Student: What is the target, and where is its site?

Tutor: It is a bacterial protein annotated as "Pathogenicity locus", possibly a single domain of it. The site combines helical residues with loops, including the C-terminal tail. Every structure here, and every gain, loss or tie, is computed rather than measured.

Student: The target sequence is MNNLKEYGKRQKQENSSGSQDLQTVPGIGKRIAQHLNAIGIYCVDDLKGRDPEELYSMDCIQKGFTEDRCELYVFRCAVYYAEHEEHDPEKLKWWYWKDKE

The starting 88-residue minibinder is QVNYDEVFNQAMDLIAEGEDEEENEKKFKKLAKKIKKLSKKELKKLEKDVKDPEKFMRKNYGDEADKYLNSDMAKEVKKEIKKEIKKQ

This is the structural model for those sequences.
């Protein structure tokens, strides 16, 4: 998993060598990993204790526009993933975290 | 009566999970039955709701998107939704 080639992330990868790469998280691809890097999230451990709504707001603010709401659903899934050692398989599907009717 | 959120989740399971072909066929048959039970309003909502995630995933994964998206299944799911909308 070497797609953590963001300039700042690559330089800091050694300091976080015990932490999982963000792209191991279901729903985090290259683009979403870059969005998280831009707001200071570089590895799975960085997601622990974070509020997905706040992460989404931070990303939208730093970009200056409202990002696709699916990013929020991915952030919800990612925080859940990071905060649990064992996972419900249904909760690892990022679309599970869509706003409910 | 069927639960809309359950139908949406099952549609996305087919579009975004990359299961083997036999499992996808079984899931599609179950989904098709549930789609027929949705109201016209719910069907139109479902048609919209499955498009945004597909577009999002292509941006998110870039060249690797086809590892996660089943484009043939996405096409079949959308076709089934449109078919049912026309019936109602």
């Amino acid at each position: 998993m070497n797609n953590l080639k963001e300039y700042g992330k690559r330089q800091k990868q050694e300091n976080s060598s015990g932490s999982q790469d963000l792209q191991t998280v279901p729903g985090i691809g290259k683009r979403i990993a870059q969005h998280l890097n831009a707001i200071g999230i570089y590895c799975v451990d960085d997601l622990k204790g974070r509020d997905p709504e706040e992460l989404y707001s931070m990303d939208c603010i730093q970009k200056g526009f409202t990002e696709d709401r699916c990013e929020l659903y991915v952030f919800r899934c990612a925080v859940y993933y990071a905060e649990h050692e064992e996972h419900d398989p249904e909760k690892l599907k990022w679309w599970y975290w869509k706003d409910k009717e | 009566q069927v639960n809309y959120d359950e139908v949406f989740n099952q549609a996305m399971d087919l579009i975004a999970e990359g299961e083997d072909e036999e499992e996808n066929e079984k899931k599609f048959k179950k989904l098709a039955k549930k789609i027929k039970k949705l109201s016209k309003k719910e069907l139109k909502k479902l048609e919209k709701d499955v498009k945004d995630p597909e577009k999002f995933m292509r941006k998110n994964y870039g060249d690797e998107a086809d590892k996660y998206l089943n484009s043939d299944m996405a096409k079949e799911v959308k076709k089934e939704i449109k078919k049912e909308i026309k019936k109602q």

How do they meet?

Tutor: Binder helix 1 lies against target Lys93, Trp95 and the tail. Helix 3 reaches from the tail across target Trp94 and Cys70 to Ile32 and Gly27.

Student: What do the binder mutations p.Asp13Tyr, p.Lys45His and p.Asn60Ile do together?

Tutor: Predicted affinity is much higher, making this the current lead. Tyr13 gives up aspartate's salt bridge to target Lys93 and hydrogen bond to Trp95, but removes a negative charge near Glu90. His45 hydrogen-bonds to target Glu101 without lysine's likely repulsion from Lys98. Ile60 loses backbone hydrogen bonds but offers target Ile32 a nonpolar partner. Charge relief and hydrophobic contact may both help; no mutation can be credited alone.

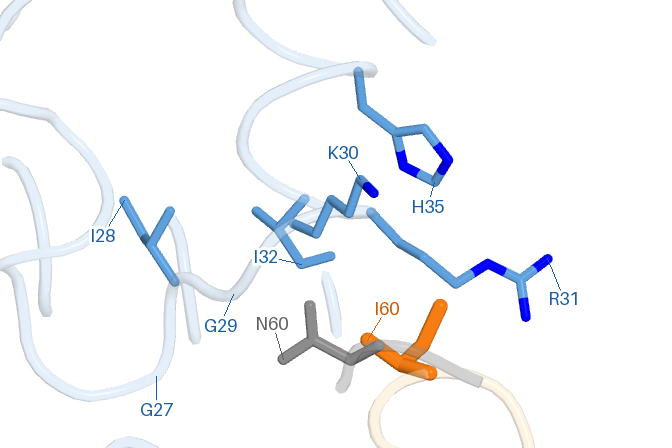
Binder p.Asn60Ile near target Gly27, Arg31 and Ile32, with the old side chain gray, the new orange and target residues blue. Dashes in these pictures mark polar contacts in a single prediction; a bond that most other predictions lack is treated as absent in the text.

Student: What about p.Ala16Val, p.Glu17Tyr and p.Tyr61Phe?

Tutor: This design scores far below the current lead, with no reliable placement on the target. It enlarges the alanine against target Trp95, removes the charge pairing with Lys93, and deletes the hydroxyl that probably bonds to Gly27's backbone. Any of these could matter.

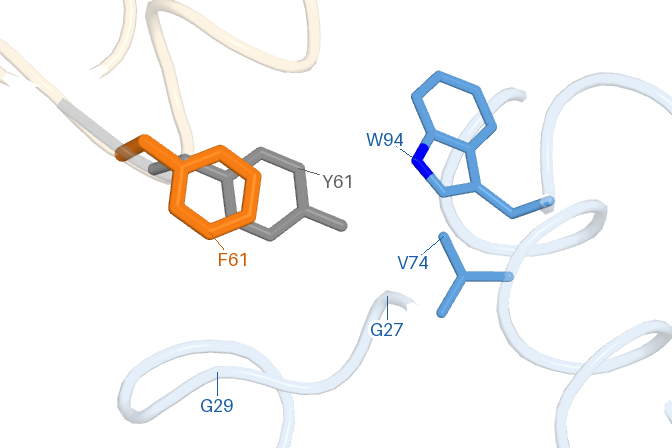
Binder p.Tyr61Phe, overlaid on the earlier pose, near target Gly27 and Gly29.

Student: And p.Tyr13Phe with p.Glu17Asp?

Tutor: The pair is predicted to diminish binding. Phe13 still touches target Lys93, and Asp17 keeps the salt bridge, but the shorter acid no longer rests against Lys93 and Trp95. Glutamate's length may matter alongside its charge.

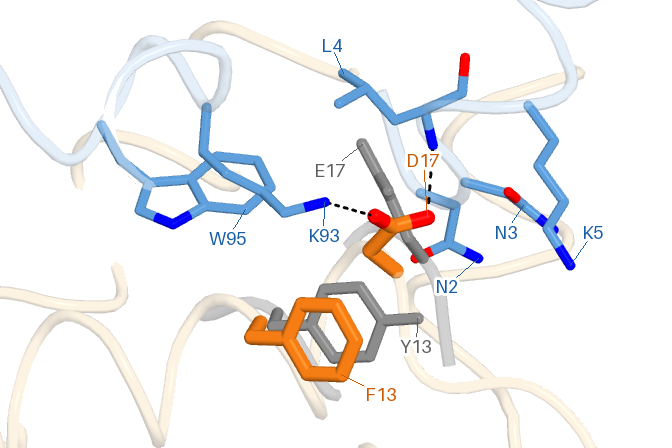
Binder p.Glu17Asp and p.Tyr13Phe near target Lys93 and Trp95.

Student: How do p.Lys59Tyr and p.Tyr61Gln fare?

Tutor: They are predicted to be very damaging, and the complex cannot be modelled with confidence. In the current lead, Lys59 forms a salt bridge with target Glu67, which tyrosine cannot, and Tyr61 lies against Gly27, where glutamine offers no flat ring.

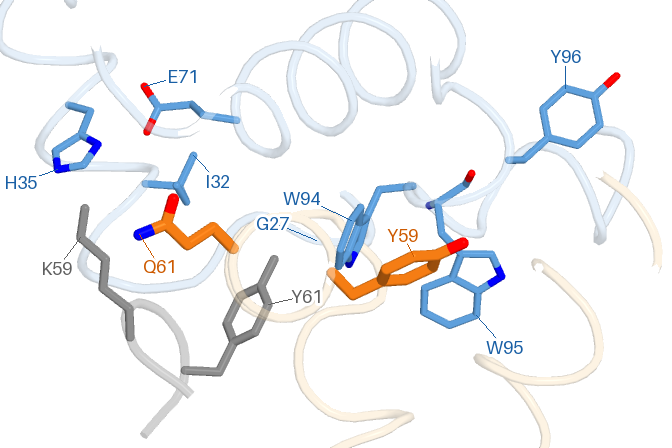
Binder p.Tyr61Gln and p.Lys59Tyr, overlaid on the earlier pose, with target Gly27, Ile32 and Glu71.

Student: What happens with p.Asp5Ala, p.Tyr13Leu and p.Phe56Pro?

Tutor: Predicted affinity is far lower, and the binder's position is uncertain. Phe56 normally nestles among target Asp68, Cys70, Glu71, Val74 and Trp94. Proline removes that ring and may disrupt helix 3, though Asp5's salt bridge to target Lys98 and Tyr13's contact with Lys93 are also at stake.

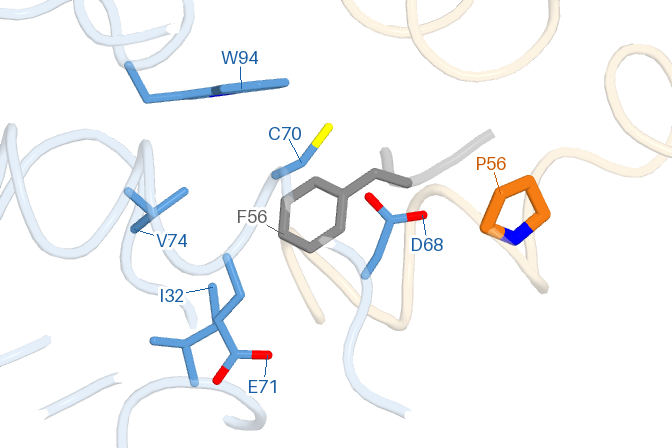
Binder p.Phe56Pro amid target Cys70, Val74 and Trp94.

Student: And p.Phe8Met with p.Glu17Arg?

Tutor: This design is predicted to bind much worse, with no dependable pose. It removes the ring lying against target Trp95 and Lys98, and reverses the charge facing Lys93, plausibly turning attraction into repulsion.

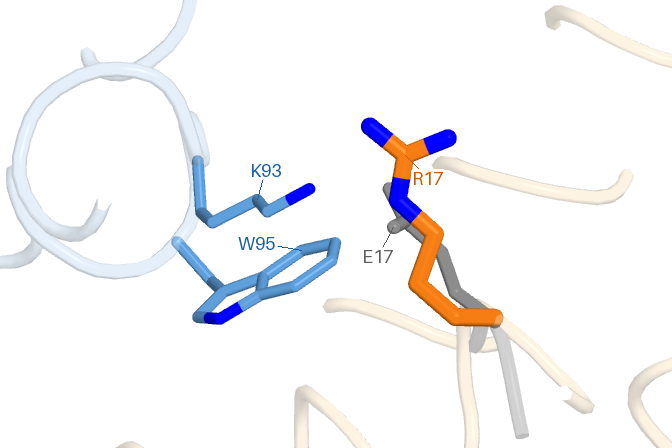
Binder p.Glu17Arg, overlaid on the earlier pose, beside target Lys93 and Trp95.

Student: What of p.Asp5Asn and p.Tyr13Thr?

Tutor: They are predicted to boost binding, and this design becomes the current lead. Asn5 exchanges the salt bridge with target Lys98 for contact with Lys100 and a hydrogen bond to Glu101's backbone. Thr13 leaves target Lys93 to touch and hydrogen-bond with Trp95. Neutral polar groups seem to suit these spots, each near both acidic and basic target residues.

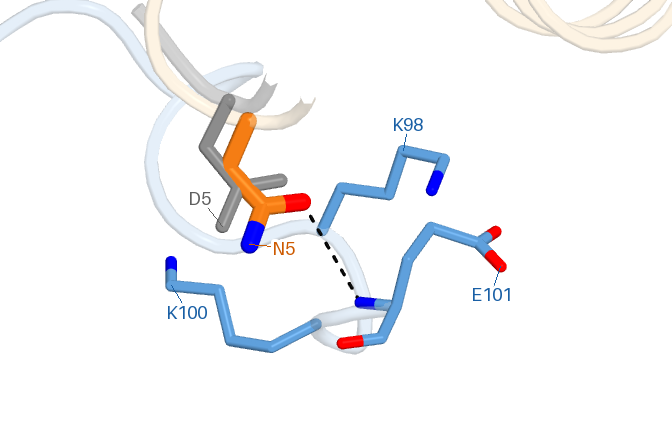
Binder p.Asp5Asn with target Lys98, Lys100 and Glu101.

Student: How about p.Glu17Leu, p.Lys59Ser and p.Ile60Leu?

Tutor: Together they score far below the current lead. Leu17 still touches target Lys93 and Trp95, adding Leu4, and Leu60 still meets Ile32. However, the salt bridges to target Lys93 and Glu67 vanish, as does binder Asn5's hydrogen bond. Nonpolar contact apparently cannot compensate.

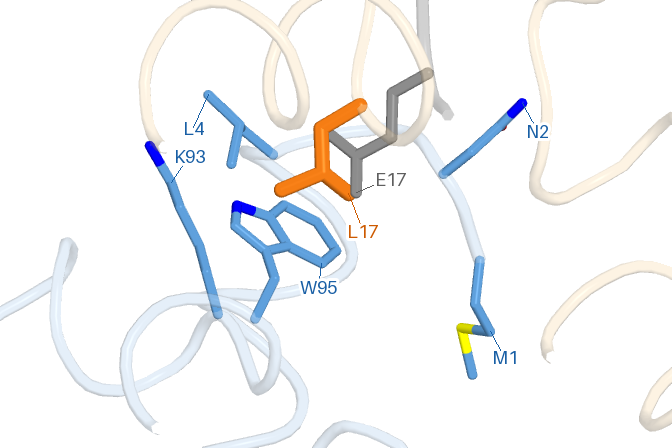
Binder p.Glu17Leu, with the old binder overlaid on the new pose, near target Leu4, Lys93 and Trp95.

Student: And p.Met12Gln, p.Thr13Ile and p.Glu17Leu?

Tutor: Predicted affinity is much lower, and no trustworthy complex emerges. All three positions border target Trp95. Glutamine makes a greasy contact polar, isoleucine lacks threonine's hydroxyl, and leucine cannot pair with the charge of target Lys93.

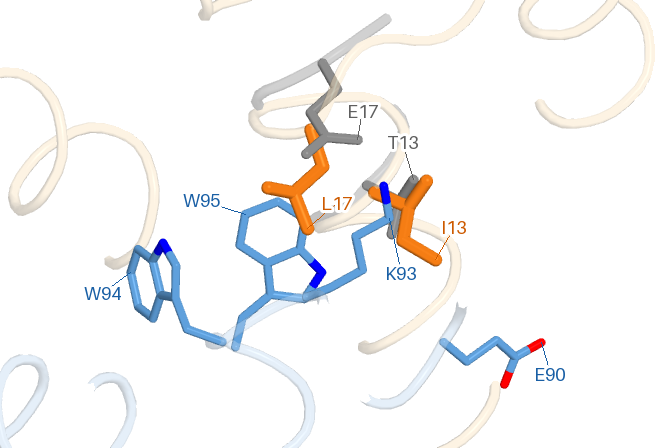
Binder p.Glu17Leu and p.Thr13Ile, overlaid on the earlier pose, near target Lys93 and Trp95.

Student: What do p.Asp52Glu, p.Phe56Gln and p.Ile60Thr do?

Tutor: They are predicted to diminish binding sharply, leaving the arrangement unresolved. Asp52 only grazes target Cys70, so the likelier cause is putting polar side chains where Phe56 and Ile60 cover target Val74, Trp94 and Ile32.

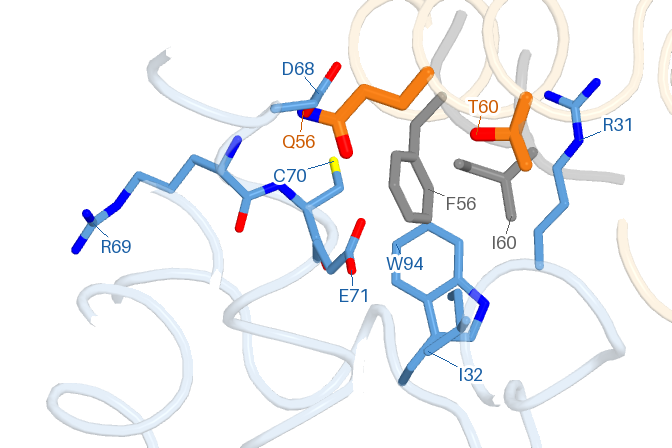
Binder p.Phe56Gln and p.Ile60Thr, overlaid on the earlier pose, near target Ile32, Cys70 and Trp94.

Student: And p.Glu17Met with p.Met57Val?

Tutor: The design is predicted to bind far worse. Met17 keeps glutamate's neighbors but not its salt bridge, while the shorter Val57 hardly reaches target Trp94. The binder shifts, and its Tyr4 and Asn5 lose their hold on the target's tail.

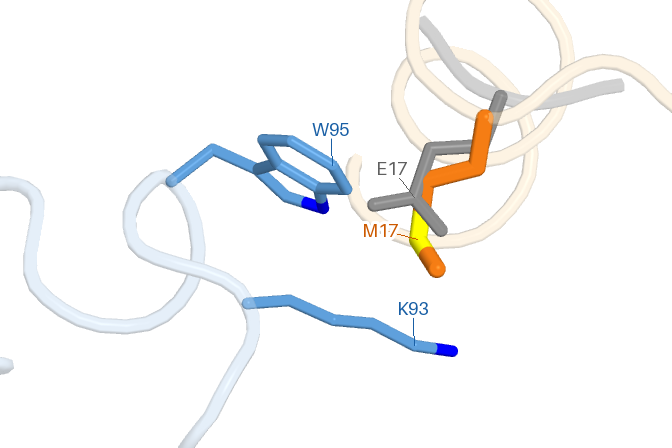
Binder p.Glu17Met beside target Lys93 and Trp95.

Student: What about p.Phe56Trp and p.Ile60Thr?

Tutor: Predicted affinity is lower. Trp56 retains phenylalanine's partners and adds target Ile32, which Thr60 also touches. Yet binder Tyr4, Asn5 and His45 lose interactions with target Glu101. The local contacts do not readily explain that distant loosening.

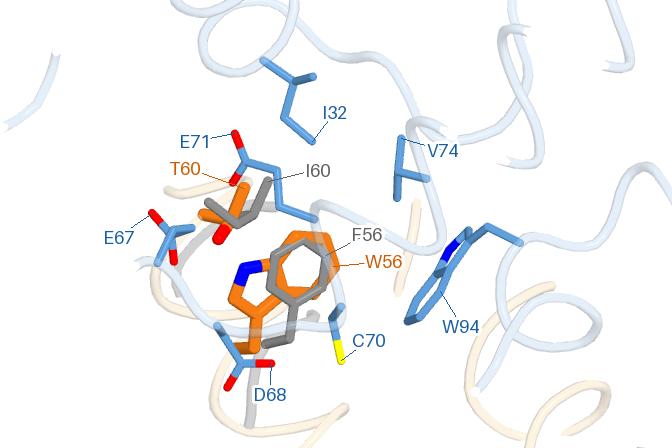
Binder p.Phe56Trp and p.Ile60Thr near target Ile32, Val74 and Trp94.

Student: How do p.Asn5Glu, p.Thr13Asp and p.Ile60Asn compare?

Tutor: They are predicted to be strongly damaging. Glu5 only brushes the target's tail, losing asparagine's hydrogen bond. Asp13 regains the salt bridge to target Lys93 but also the unfavorable proximity to Glu90. Asn60 bonds to the target backbone around Gly27, perhaps too little reward for burying a polar group beside Ile32.

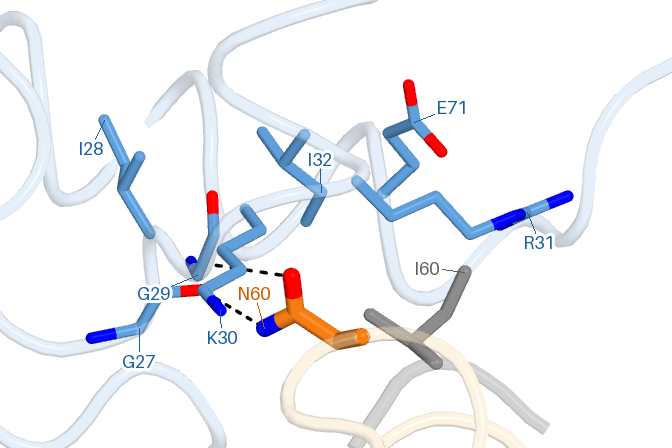
Binder p.Ile60Asn near target Gly27, Gly29 and Ile32.

Student: And p.Phe56Ile with p.Lys59Gln?

Tutor: This design scores far below the current lead. Of phenylalanine's partners, Ile56 keeps only target Cys70 and Trp94, while Gln59 loses the salt bridge to Glu67. Binder Pro53 and Met57 also part from target Trp94, suggesting that the ring helps seat helix 3.

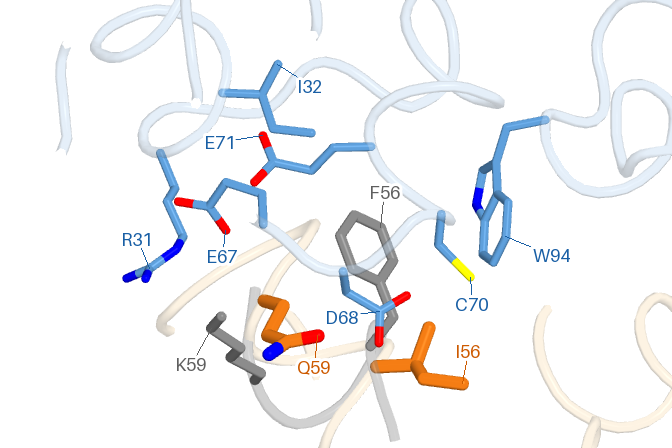
Binder p.Phe56Ile and p.Lys59Gln near target Glu67, Cys70 and Trp94.

Student: What about p.Tyr4Leu and p.Met12Glu?

Tutor: Much weaker binding is predicted, without a credible docked structure. Leucine replaces the ring against target Glu101, and glutamate puts a charge where methionine covers Trp95. Shielding that charge from water would probably be costly.

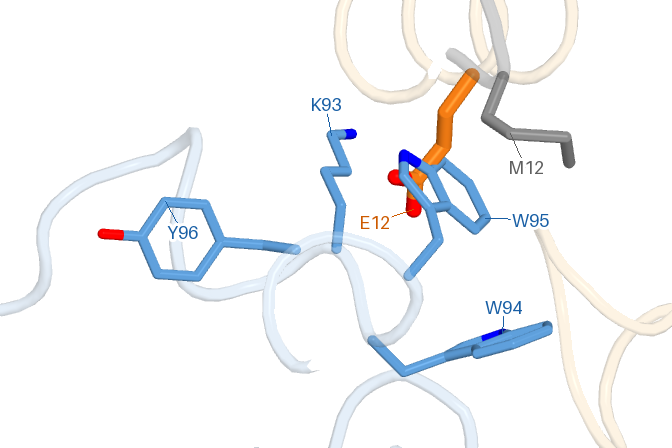
Binder p.Met12Glu, overlaid on the earlier pose, near target Trp95.

Student: And p.Asp49Lys with p.Pro53Phe?

Tutor: Predicted affinity is far lower, and the pose is in doubt. Asp49 pairs with target Lys98, which lysine would be expected to repel, despite the nearby Glu101. Phenylalanine may also crowd target Trp94, where proline sits.

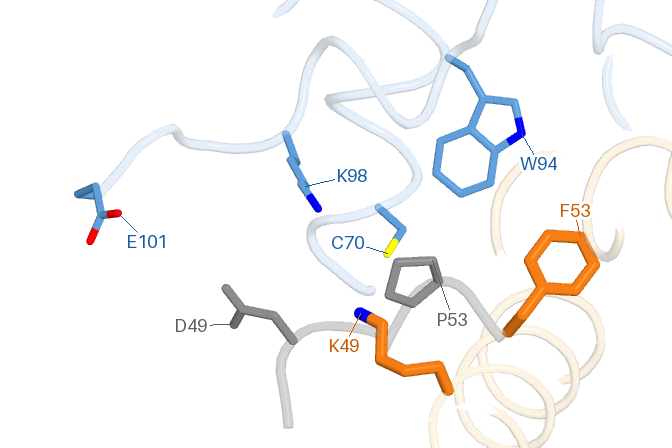
Binder p.Pro53Phe and p.Asp49Lys near target Trp94, Lys98 and Glu101.

Student: What do p.Tyr4Phe, p.Asn5Glu and p.Pro53Leu do?

Tutor: They are predicted to be tolerated, scoring about level with the current lead, which stays. Phe4 and Glu5 lose their predecessors' contacts with target Glu101, while Leu53 reaches beyond Trp94 to Cys70 and Trp95. These effects may cancel.

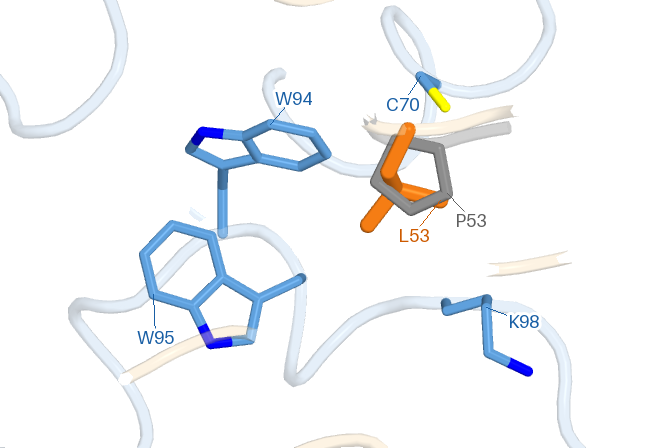
Binder p.Pro53Leu among target Cys70, Trp94 and Trp95.

Student: Which design is best overall?

Tutor: The one carrying p.Asp5Asn, p.Asp13Thr, p.Lys45His and p.Asn60Ile relative to the start. Its predicted affinity is much higher, and its interface is confidently modelled.

Its sequence is QVNYNEVFNQAMTLIAEGEDEEENEKKFKKLAKKIKKLSKKELKHLEKDVKDPEKFMRKIYGDEADKYLNSDMAKEVKKEIKKEIKKQ

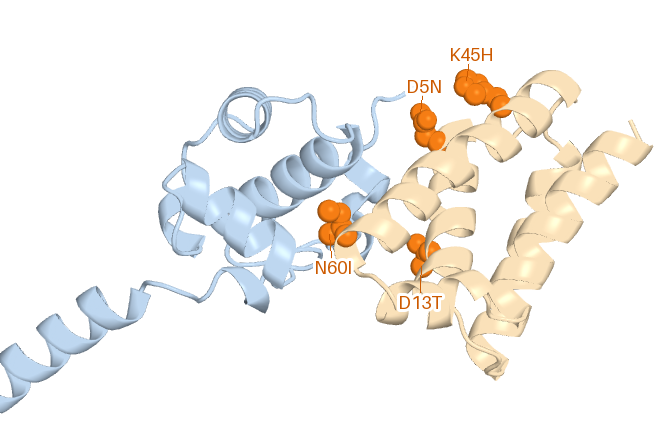
The final complex, with the target pale blue, the binder pale orange and side chains differing from the start as orange spheres.

Student: So what does this target want from a binder?

Tutor: Mutations came in groups, so individual preferences are inferred. The predictions favor nonpolar cover for the target's tryptophans: binder Phe8, Met12 and Ala16 at Trp95, with Thr13 adding a hydrogen bond, and Phe56 and Met57 at Trp94, with proline or possibly leucine at 53. Binder Ile60 suits target Ile32, and Tyr61 suits Gly27.

Around these, they favor salt bridges from binder Glu17, Asp49 and Lys59 to target Lys93, Lys98 and Glu67, respectively, and the hydrogen bonders Asn5 and His45 at the target's tail. They disfavor reversing or removing those charges, shortening the side chains at binder positions 17 or 57, putting polar residues at 12 or 60, and replacing Phe56.